Designing a minibinder against a chytrid AP complex protein

The target was an AP complex mu/sigma subunit domain-containing protein from the chytrid fungus Batrachochytrium dendrobatidis. Its binding site combined a helical surface with a neighboring strand and loop.

Target sequence: MAASNVTAGSGSPLALSCLVIATNQNRLRFARHWLPTIEPIATPTATPIIRPESLLEQTIIHECAKQPATKESGSFYAGASRVTFKRFASLNFMVVSTQSENQYAMLAFIQAFVEILSKYFGSFSEYHVIFHLEKIHLVLDEMVTAGFVVETNRDLILPTFAQLERNVMPAYT

Starting minibinder, 63 residues: DDEEEFLDLAFQAQVLLLDNKDHPNYKELKKKYSEIVEEFEKNPSNPKKPIKKLKKLIKEIKQ

Structure prediction before any mutation:
């Protein structure tokens, strides 16, 4: 699926705020943030905003855990945001966007991402996410730019990534 | 559980390494990380020594 084929129905590129991967025991294993998802606290009586990204990560992991374990994919609302999730290899892949984003286009993005990781690593698992975290980021760099999905075609991503992996062109790192 | 502790520390160490790519010893720190992971993979049921090494590595990255 090419990036030009993943749009929000009006020709606009699909936009996402962050991507989070967690285990079935709700342990964080990956987080990438492109766009802000939490509005600033205007009232000074509250505790300072410590890490809005960390709070968001914990919130969506917790809310995803409330979804039935037998539900392989779906979406739910978290405040002003929509969370789309897919379960794979005992991991929960969660992507956050505005409520106006098309959940089926977002699920197709997650499916493309999971397929690319599975093809690249073969027997993909939690260990690959942890031990090869930089490679996960590099795959996402090919797929997403400034929060917009720009490429989902595995036939374009995998050969480029494999070439960079061989360290033939260090400038790519 | 010791395996879970190792994996949580390994995730933390990877995040720290990625946040510190400009560290003057980055290549050496990354190599140490890879060696610790390899040691863990040889015997995942007994990760106490890899855990100790990983905690030391995390401190080194922060310095």
């Amino acid at each position: 699926m090419a990036a030009s084929n993943v749009t929000a129905g009006s020709g606009s590129p699909l936009a996402l705020s962050c991507l989070v991967i967690a285990t079935n025991q709700n342990r964080l294993r990956f987080a990438r943030h492109w766009l802000p998802t939490i509005e600033p606290i205007a009232t000074p009586t509250a505790t300072p905003i410590i890490r809005p990204e960390s709070l968001l990560e914990q919130t969506i992991i917790h809310e995803c855990a409330k979804q039935p374990a037998t539900k392989e994919s779906g979406s739910f609302y978290a405040g002003a945001s929509r969370v789309t999730f897919k379960r794979f290899a005992s991991l929960n892949f969660m992507v956050v966007s505005t409520q106006s984003e098309n959940q089926y286009a977002m699920l197709a993005f997650i499916q493309a991402f999971v397929e690319i990781l599975s093809k690249y690593f073969g027997s993909f698992s939690e260990y690959h996410v942890i031990f090869h975290l930089e490679k996960i980021h590099l795959v996402l760099d090919e797929m997403v730019t400034a929060g917009f999905v720009v490429e989902t075609n595995r036939d374009l991503i995998l050969p480029t990534f494999a070439q960079l992996e061989r360290n033939v062109m260090p400038a790519y790192t | 559980d010791d395996e879970e502790e190792f994996l949580d520390l390994a995730f933390q160490a990877q995040v720290l390494l990625l946040d510190n790519k400009d560290h003057p010893n980055y290549k050496e720190l990354k190599k140490k990380y890879s060696e610790i992971v390899e040691e863990f993979e040889k015997n995942p049921s007994n990760p106490k020594k890899p855990i100790k090494k990983l905690k030391k590595l995390i401190k080194e990255i922060k310095q």

On the target, Y127, I130, F131 and L133 formed a hydrophobic helical patch beside the acidic E134, while the loop and strand supplied R27, L28, R29 and F30. The binder faced this site with its first two helices. All structures and binding outcomes here were predicted by computer, not measured. Each design was built on the running best and compared with it.

The first design, E4M+F11Y, was a better predicted binder and became the running best. In the binder's first helix, M4 packed against target R27, where E4 had formed a salt bridge. Y11 kept the phenylalanine's contacts with target L28, R29, F30 and L133 and also reached I130. Because the substitutions came together, neither could take the credit alone.

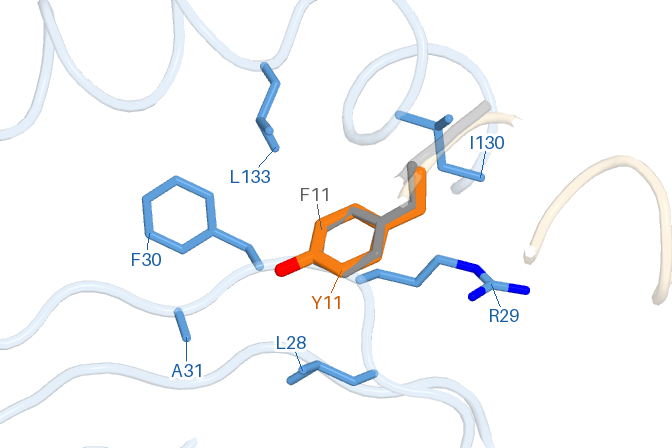
F11Y beside target L28, R29, F30, I130 and L133, with the old side chain gray, the new one orange and target residues blue. Only one of the repeated predictions is pictured each time, with dashes for its possible hydrogen bonds; only those that persist from model to model count as bonds in the text.

With Y11E, predicted affinity decreased sharply, and tyrosine stayed. Its ring had spanned the target's loop, strand and helical patch, whereas the glutamate variant could not be placed reliably. Losing that broad surface and bringing a charge near target L28, F30 and L133 probably both hurt.

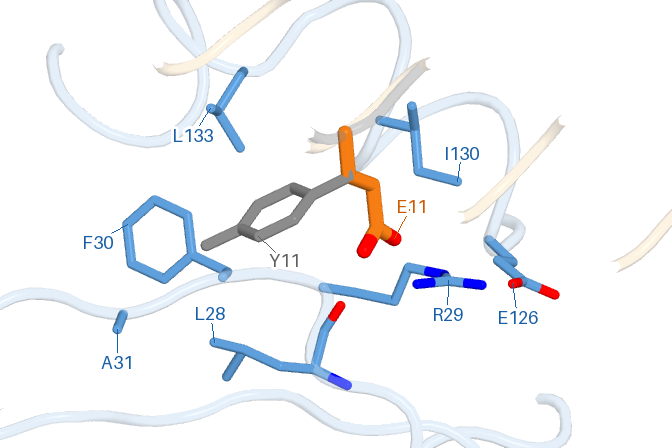
Y11E laid onto the earlier pose, near target L28, R29, F30 and L133.

M4I was computed to be favorable and was carried forward. Isoleucine rested against target R27 just as methionine had, so the contacts did not explain the gain. A less flexible side chain may have paid a smaller price for settling against the arginine's hydrocarbon stem.

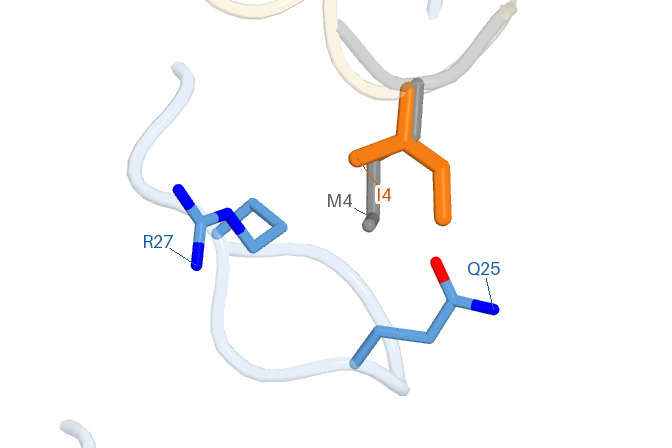
M4I with target Q25 and R27.

E41L, in the binder's second helix, increased predicted affinity and joined the running best. Glutamate had touched target F131, while leucine lay against both Y127 and F131. A nonpolar side chain was plausibly a better neighbor for these aromatic rings than a carboxylate, which is costly to shield from water.

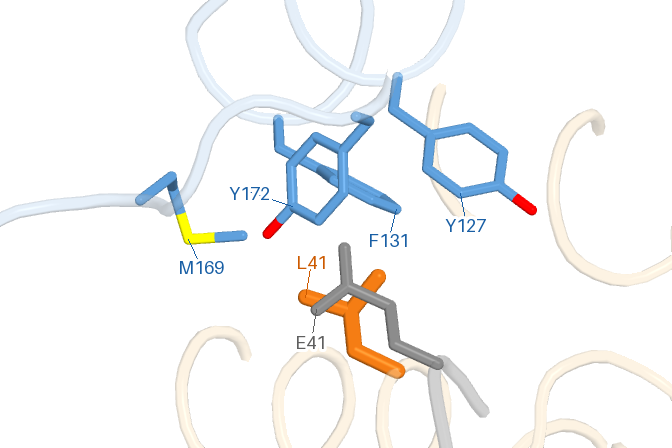
E41L near target Y127, F131, M169 and Y172.

Y33W left predicted affinity about the same and was not kept. From the second helix, tyrosine had only grazed target I130 and F131, and tryptophan made fuller contact with F131. However, binder F6 and L7 lost their packing on F131, and binder Q14 lost its hydrogen bond to that residue's backbone. These changes may have canceled out.

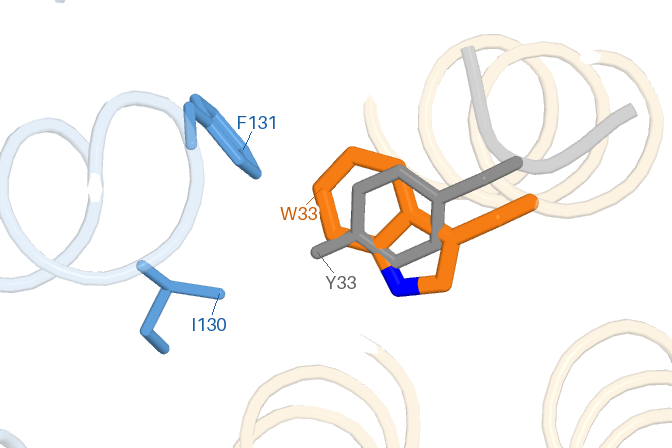
Y33W beside target I130 and F131.

V37F brought a predicted gain and was retained. Valine in the second helix had reached only target F131, whereas phenylalanine covered Y127, I130 and F131. The surrounding packing shifted too, as binder S34 gained contact with F131 and binder F6, L7 and F40 lost it. One ring spanning the hydrophobic patch apparently outweighed those losses.

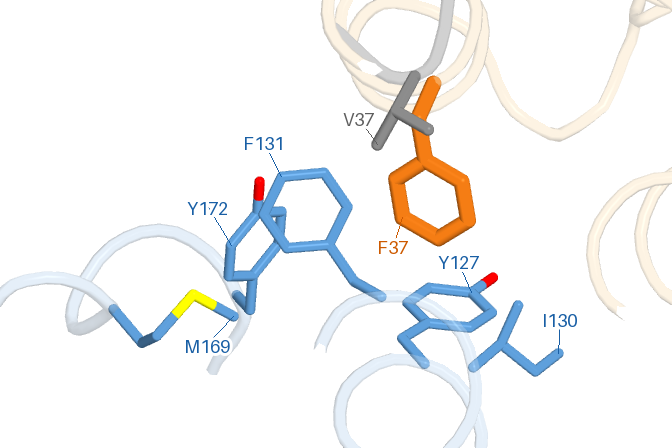
V37F with target Y127, I130 and F131.

E3V produced a large predicted loss, so E3 remained. This glutamate near the start of the first helix had hydrogen-bonded to target Y127, and with valine no dependable binding arrangement emerged. A valine side chain cannot accept a hydrogen bond, which suggested that this polar contact helped position the helix.

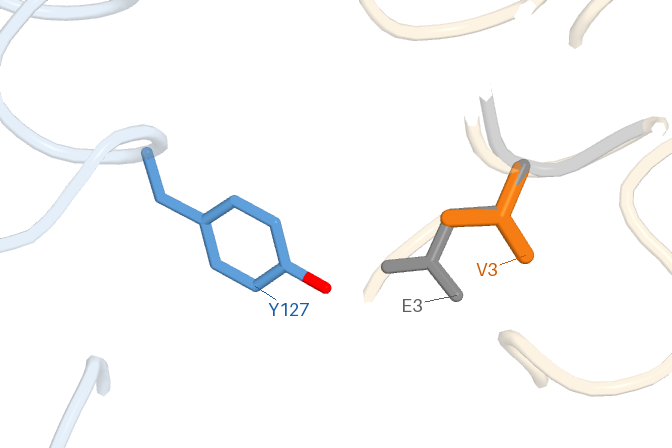
E3V superimposed on the earlier pose, beside target Y127.

Y11L made a far poorer predicted binder and was set aside. In the running best, Y11 lay against target L28, R29, F30 and L133, but the leucine variant's placement was uncertain. Together with Y11E, this implied that hydrophobicity alone was insufficient. The position seemed to need the reach and flat face that phenylalanine and tyrosine share.

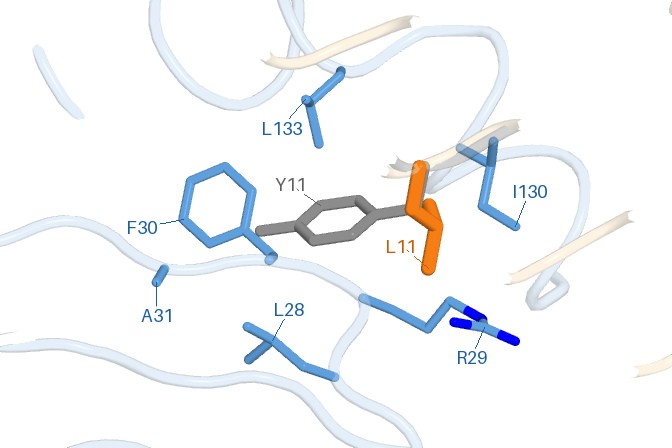
Y11L laid onto the earlier pose, among target L28, R29, F30 and L133.

L41D was computed to be strongly unfavorable, and leucine was kept. By this stage L41 contacted only target Y127, and the aspartate variant yielded no trustworthy complex. The original glutamate had been compatible with a bound model, so charge was probably only part of the cause. Aspartate is also shorter, offers less packing surface and is less suited to a helix.

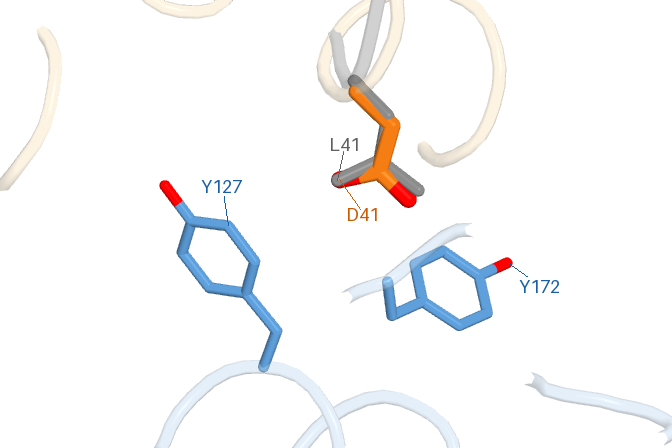
L41D overlaid on the earlier pose, near target Y127 and Y172.

L7P made no appreciable difference to predicted affinity, and the running best kept L7. Leucine had touched target Y127 and I130, while proline touched E126 and Y127. Binder E3 also lost its hydrogen bond to Y127, and binder I4 its contact with target R27. Proline usually disturbs a helix, and E3V had fared badly, so the contacts did not account for this neutral result.

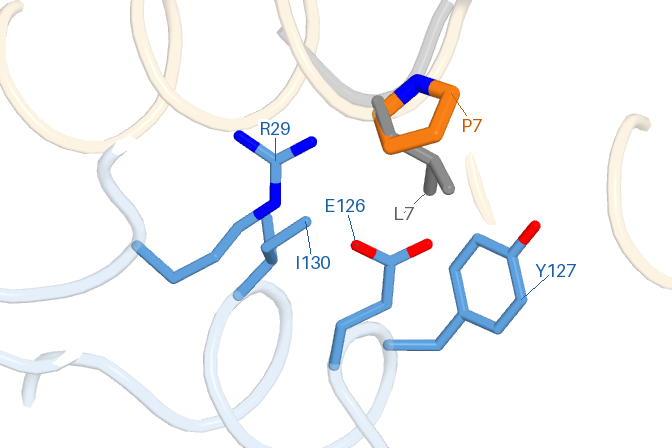
L7P with target R29, E126, Y127 and I130.

Predicted affinity decreased steeply with K30E, which was discarded. Lysine in the second helix had formed a salt bridge with target E134, and the variant had no well-defined position on the target. Reversing the charge likely replaced attraction with repulsion.

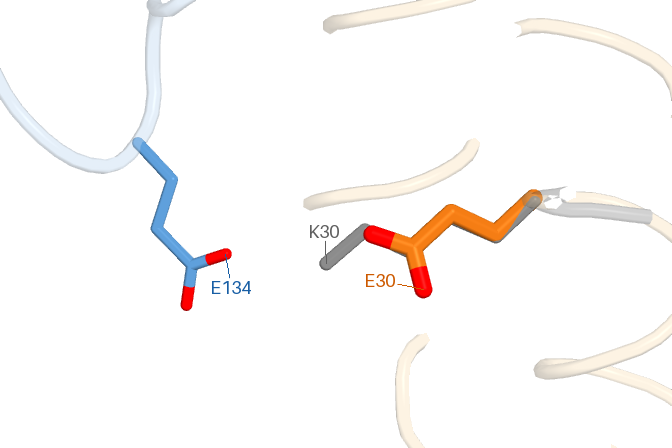
K30E placed on the earlier pose, beside target E134.

L18V gave a large predicted loss and was not adopted. Leucine, late in the first helix, had packed against target L133 and E134, but the valine design could not be modeled there with confidence. Valine is shorter and branches next to the backbone, so it may have fallen short of those residues or weakened the helix.

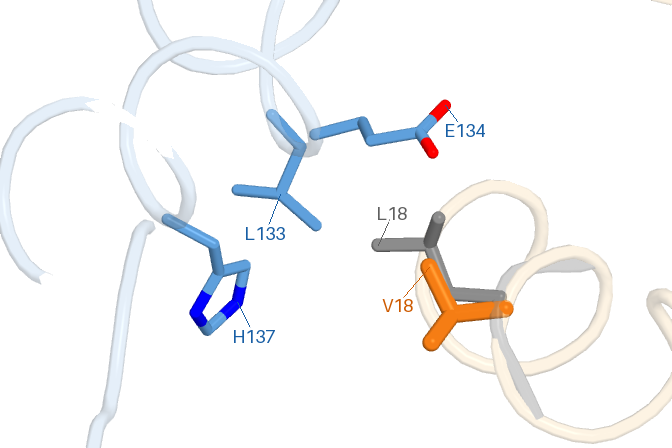
L18V laid onto the earlier pose, near target L133, E134 and H137.

A10F was a much poorer predicted binder, so alanine stayed. A10, in the first helix, had only brushed target I130, and no convincing complex formed with phenylalanine. Light contact need not mean spare room, and the ring may have crowded the target or the binder's own second helix.

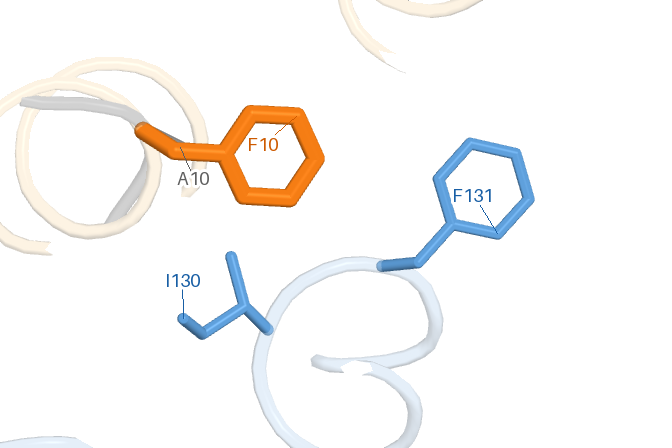
A10F superimposed on the earlier pose, beside target I130 and F131.

A10W+Y33I was computed to be highly unfavorable, and neither substitution was kept. Binder A10 had lightly touched target I130, and binder Y33 both I130 and F131. The variant gave no reliable contacts to compare. Excess bulk at position 10 would fit the A10F result, although Y33I could also have contributed.

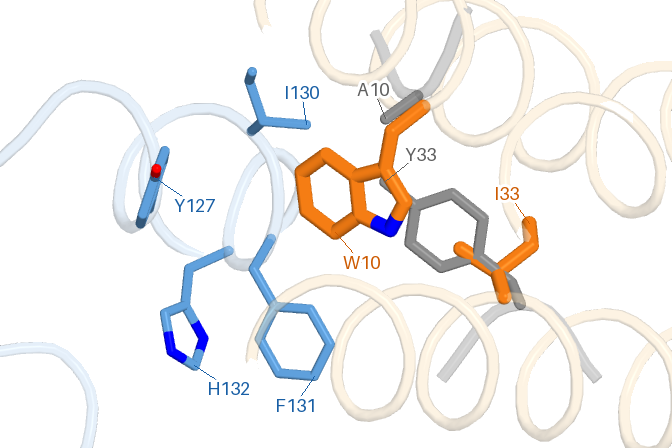
A10W+Y33I overlaid on the earlier pose, near target Y127, I130, F131 and H132.

With P47A, predicted affinity held roughly steady, and the running best was unchanged. The position lay in the binder's third helix, where neither proline nor alanine made consistent contact with the target. Its distance from the interface probably explained the tolerance.

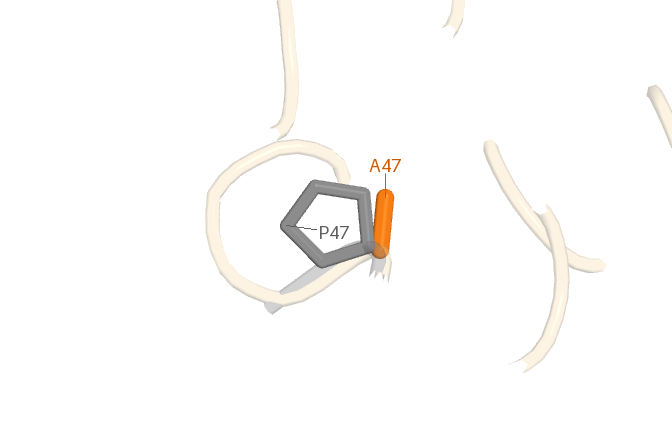
P47A, with no target residue close enough to be drawn.

A10E+F40Y greatly decreased predicted affinity and was dropped. Binder A10 had skimmed target I130, and F40 in the second helix had rested on target Y127, but the variant's binding mode was unresolved. A larger, charged residue at position 10 may have suited the hydrophobic patch poorly, though its effect could not be separated from that of the added hydroxyl at position 40.

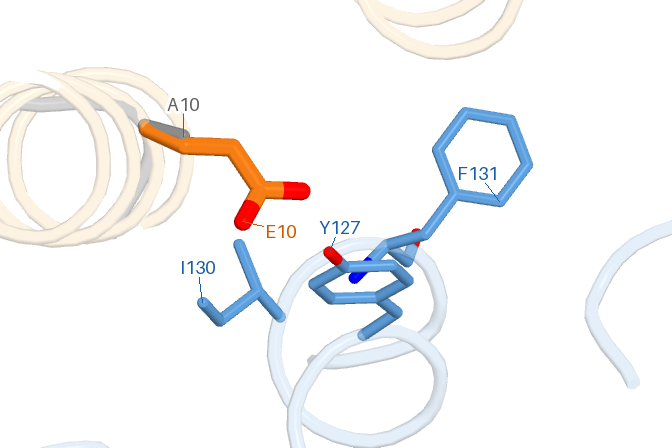
A10E laid onto the earlier pose, near target Y127, I130 and F131.

N25K+E38R was computed to be roughly neutral and was not carried forward. Binder position 25, in a loop, had no lasting target contact with either residue. In the second helix, E38 had likewise made none, and R38 only grazed target F131. Both positions appeared too peripheral for these changes to matter much.

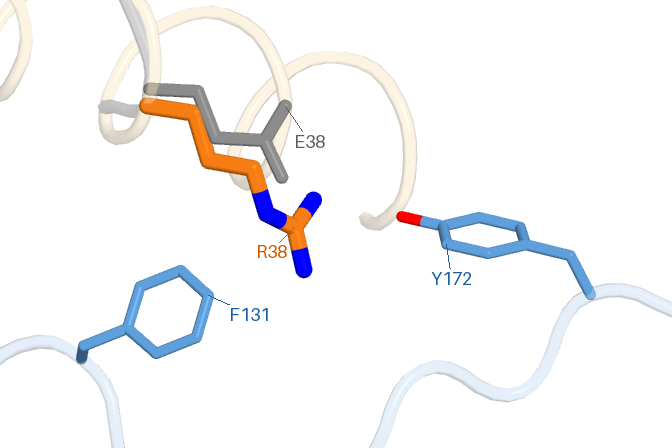
E38R with target F131 and Y172.

The best design overall was therefore the one reached with V37F, carrying E4I+F11Y+V37F+E41L relative to the start. It was a far better predicted binder than the starting design, and its interface was modeled with confidence.

Final sequence: DDEIEFLDLAYQAQVLLLDNKDHPNYKELKKKYSEIFEEFLKNPSNPKKPIKKLKKLIKEIKQ

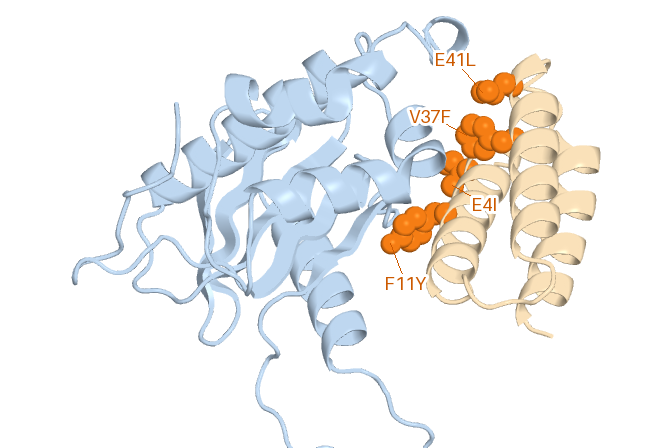
The whole final complex, with the target pale blue, the binder pale orange and the side chains of E4I+F11Y+V37F+E41L as orange spheres.

Against this target, the predictions favored a binder with an aromatic ring at position 11, lying across target L28, R29, F30 and L133, and another at position 37, covering target Y127, I130 and F131. Around these they favored nonpolar side chains of suitable shape: isoleucine at 4 against target R27, leucine at 18 against target L133 and E134, and leucine at 41 against target Y127.

Among the polar positions, they favored glutamate at binder position 3, within hydrogen-bonding reach of target Y127, and lysine at 30, facing target E134. The best design also retained salt bridges from binder D8 to target R27 and R29 and from binder K21 to target E134, along with hydrogen bonds from binder Q14 to the backbone of target I130 and F131, although those binder positions were never varied.

The predictions argued against removing the ring at binder position 11, shortening L18, exchanging E3 for valine, or placing an acid at 30 or 41. They also favored keeping position 10 small, since every design that enlarged it suffered a large predicted loss.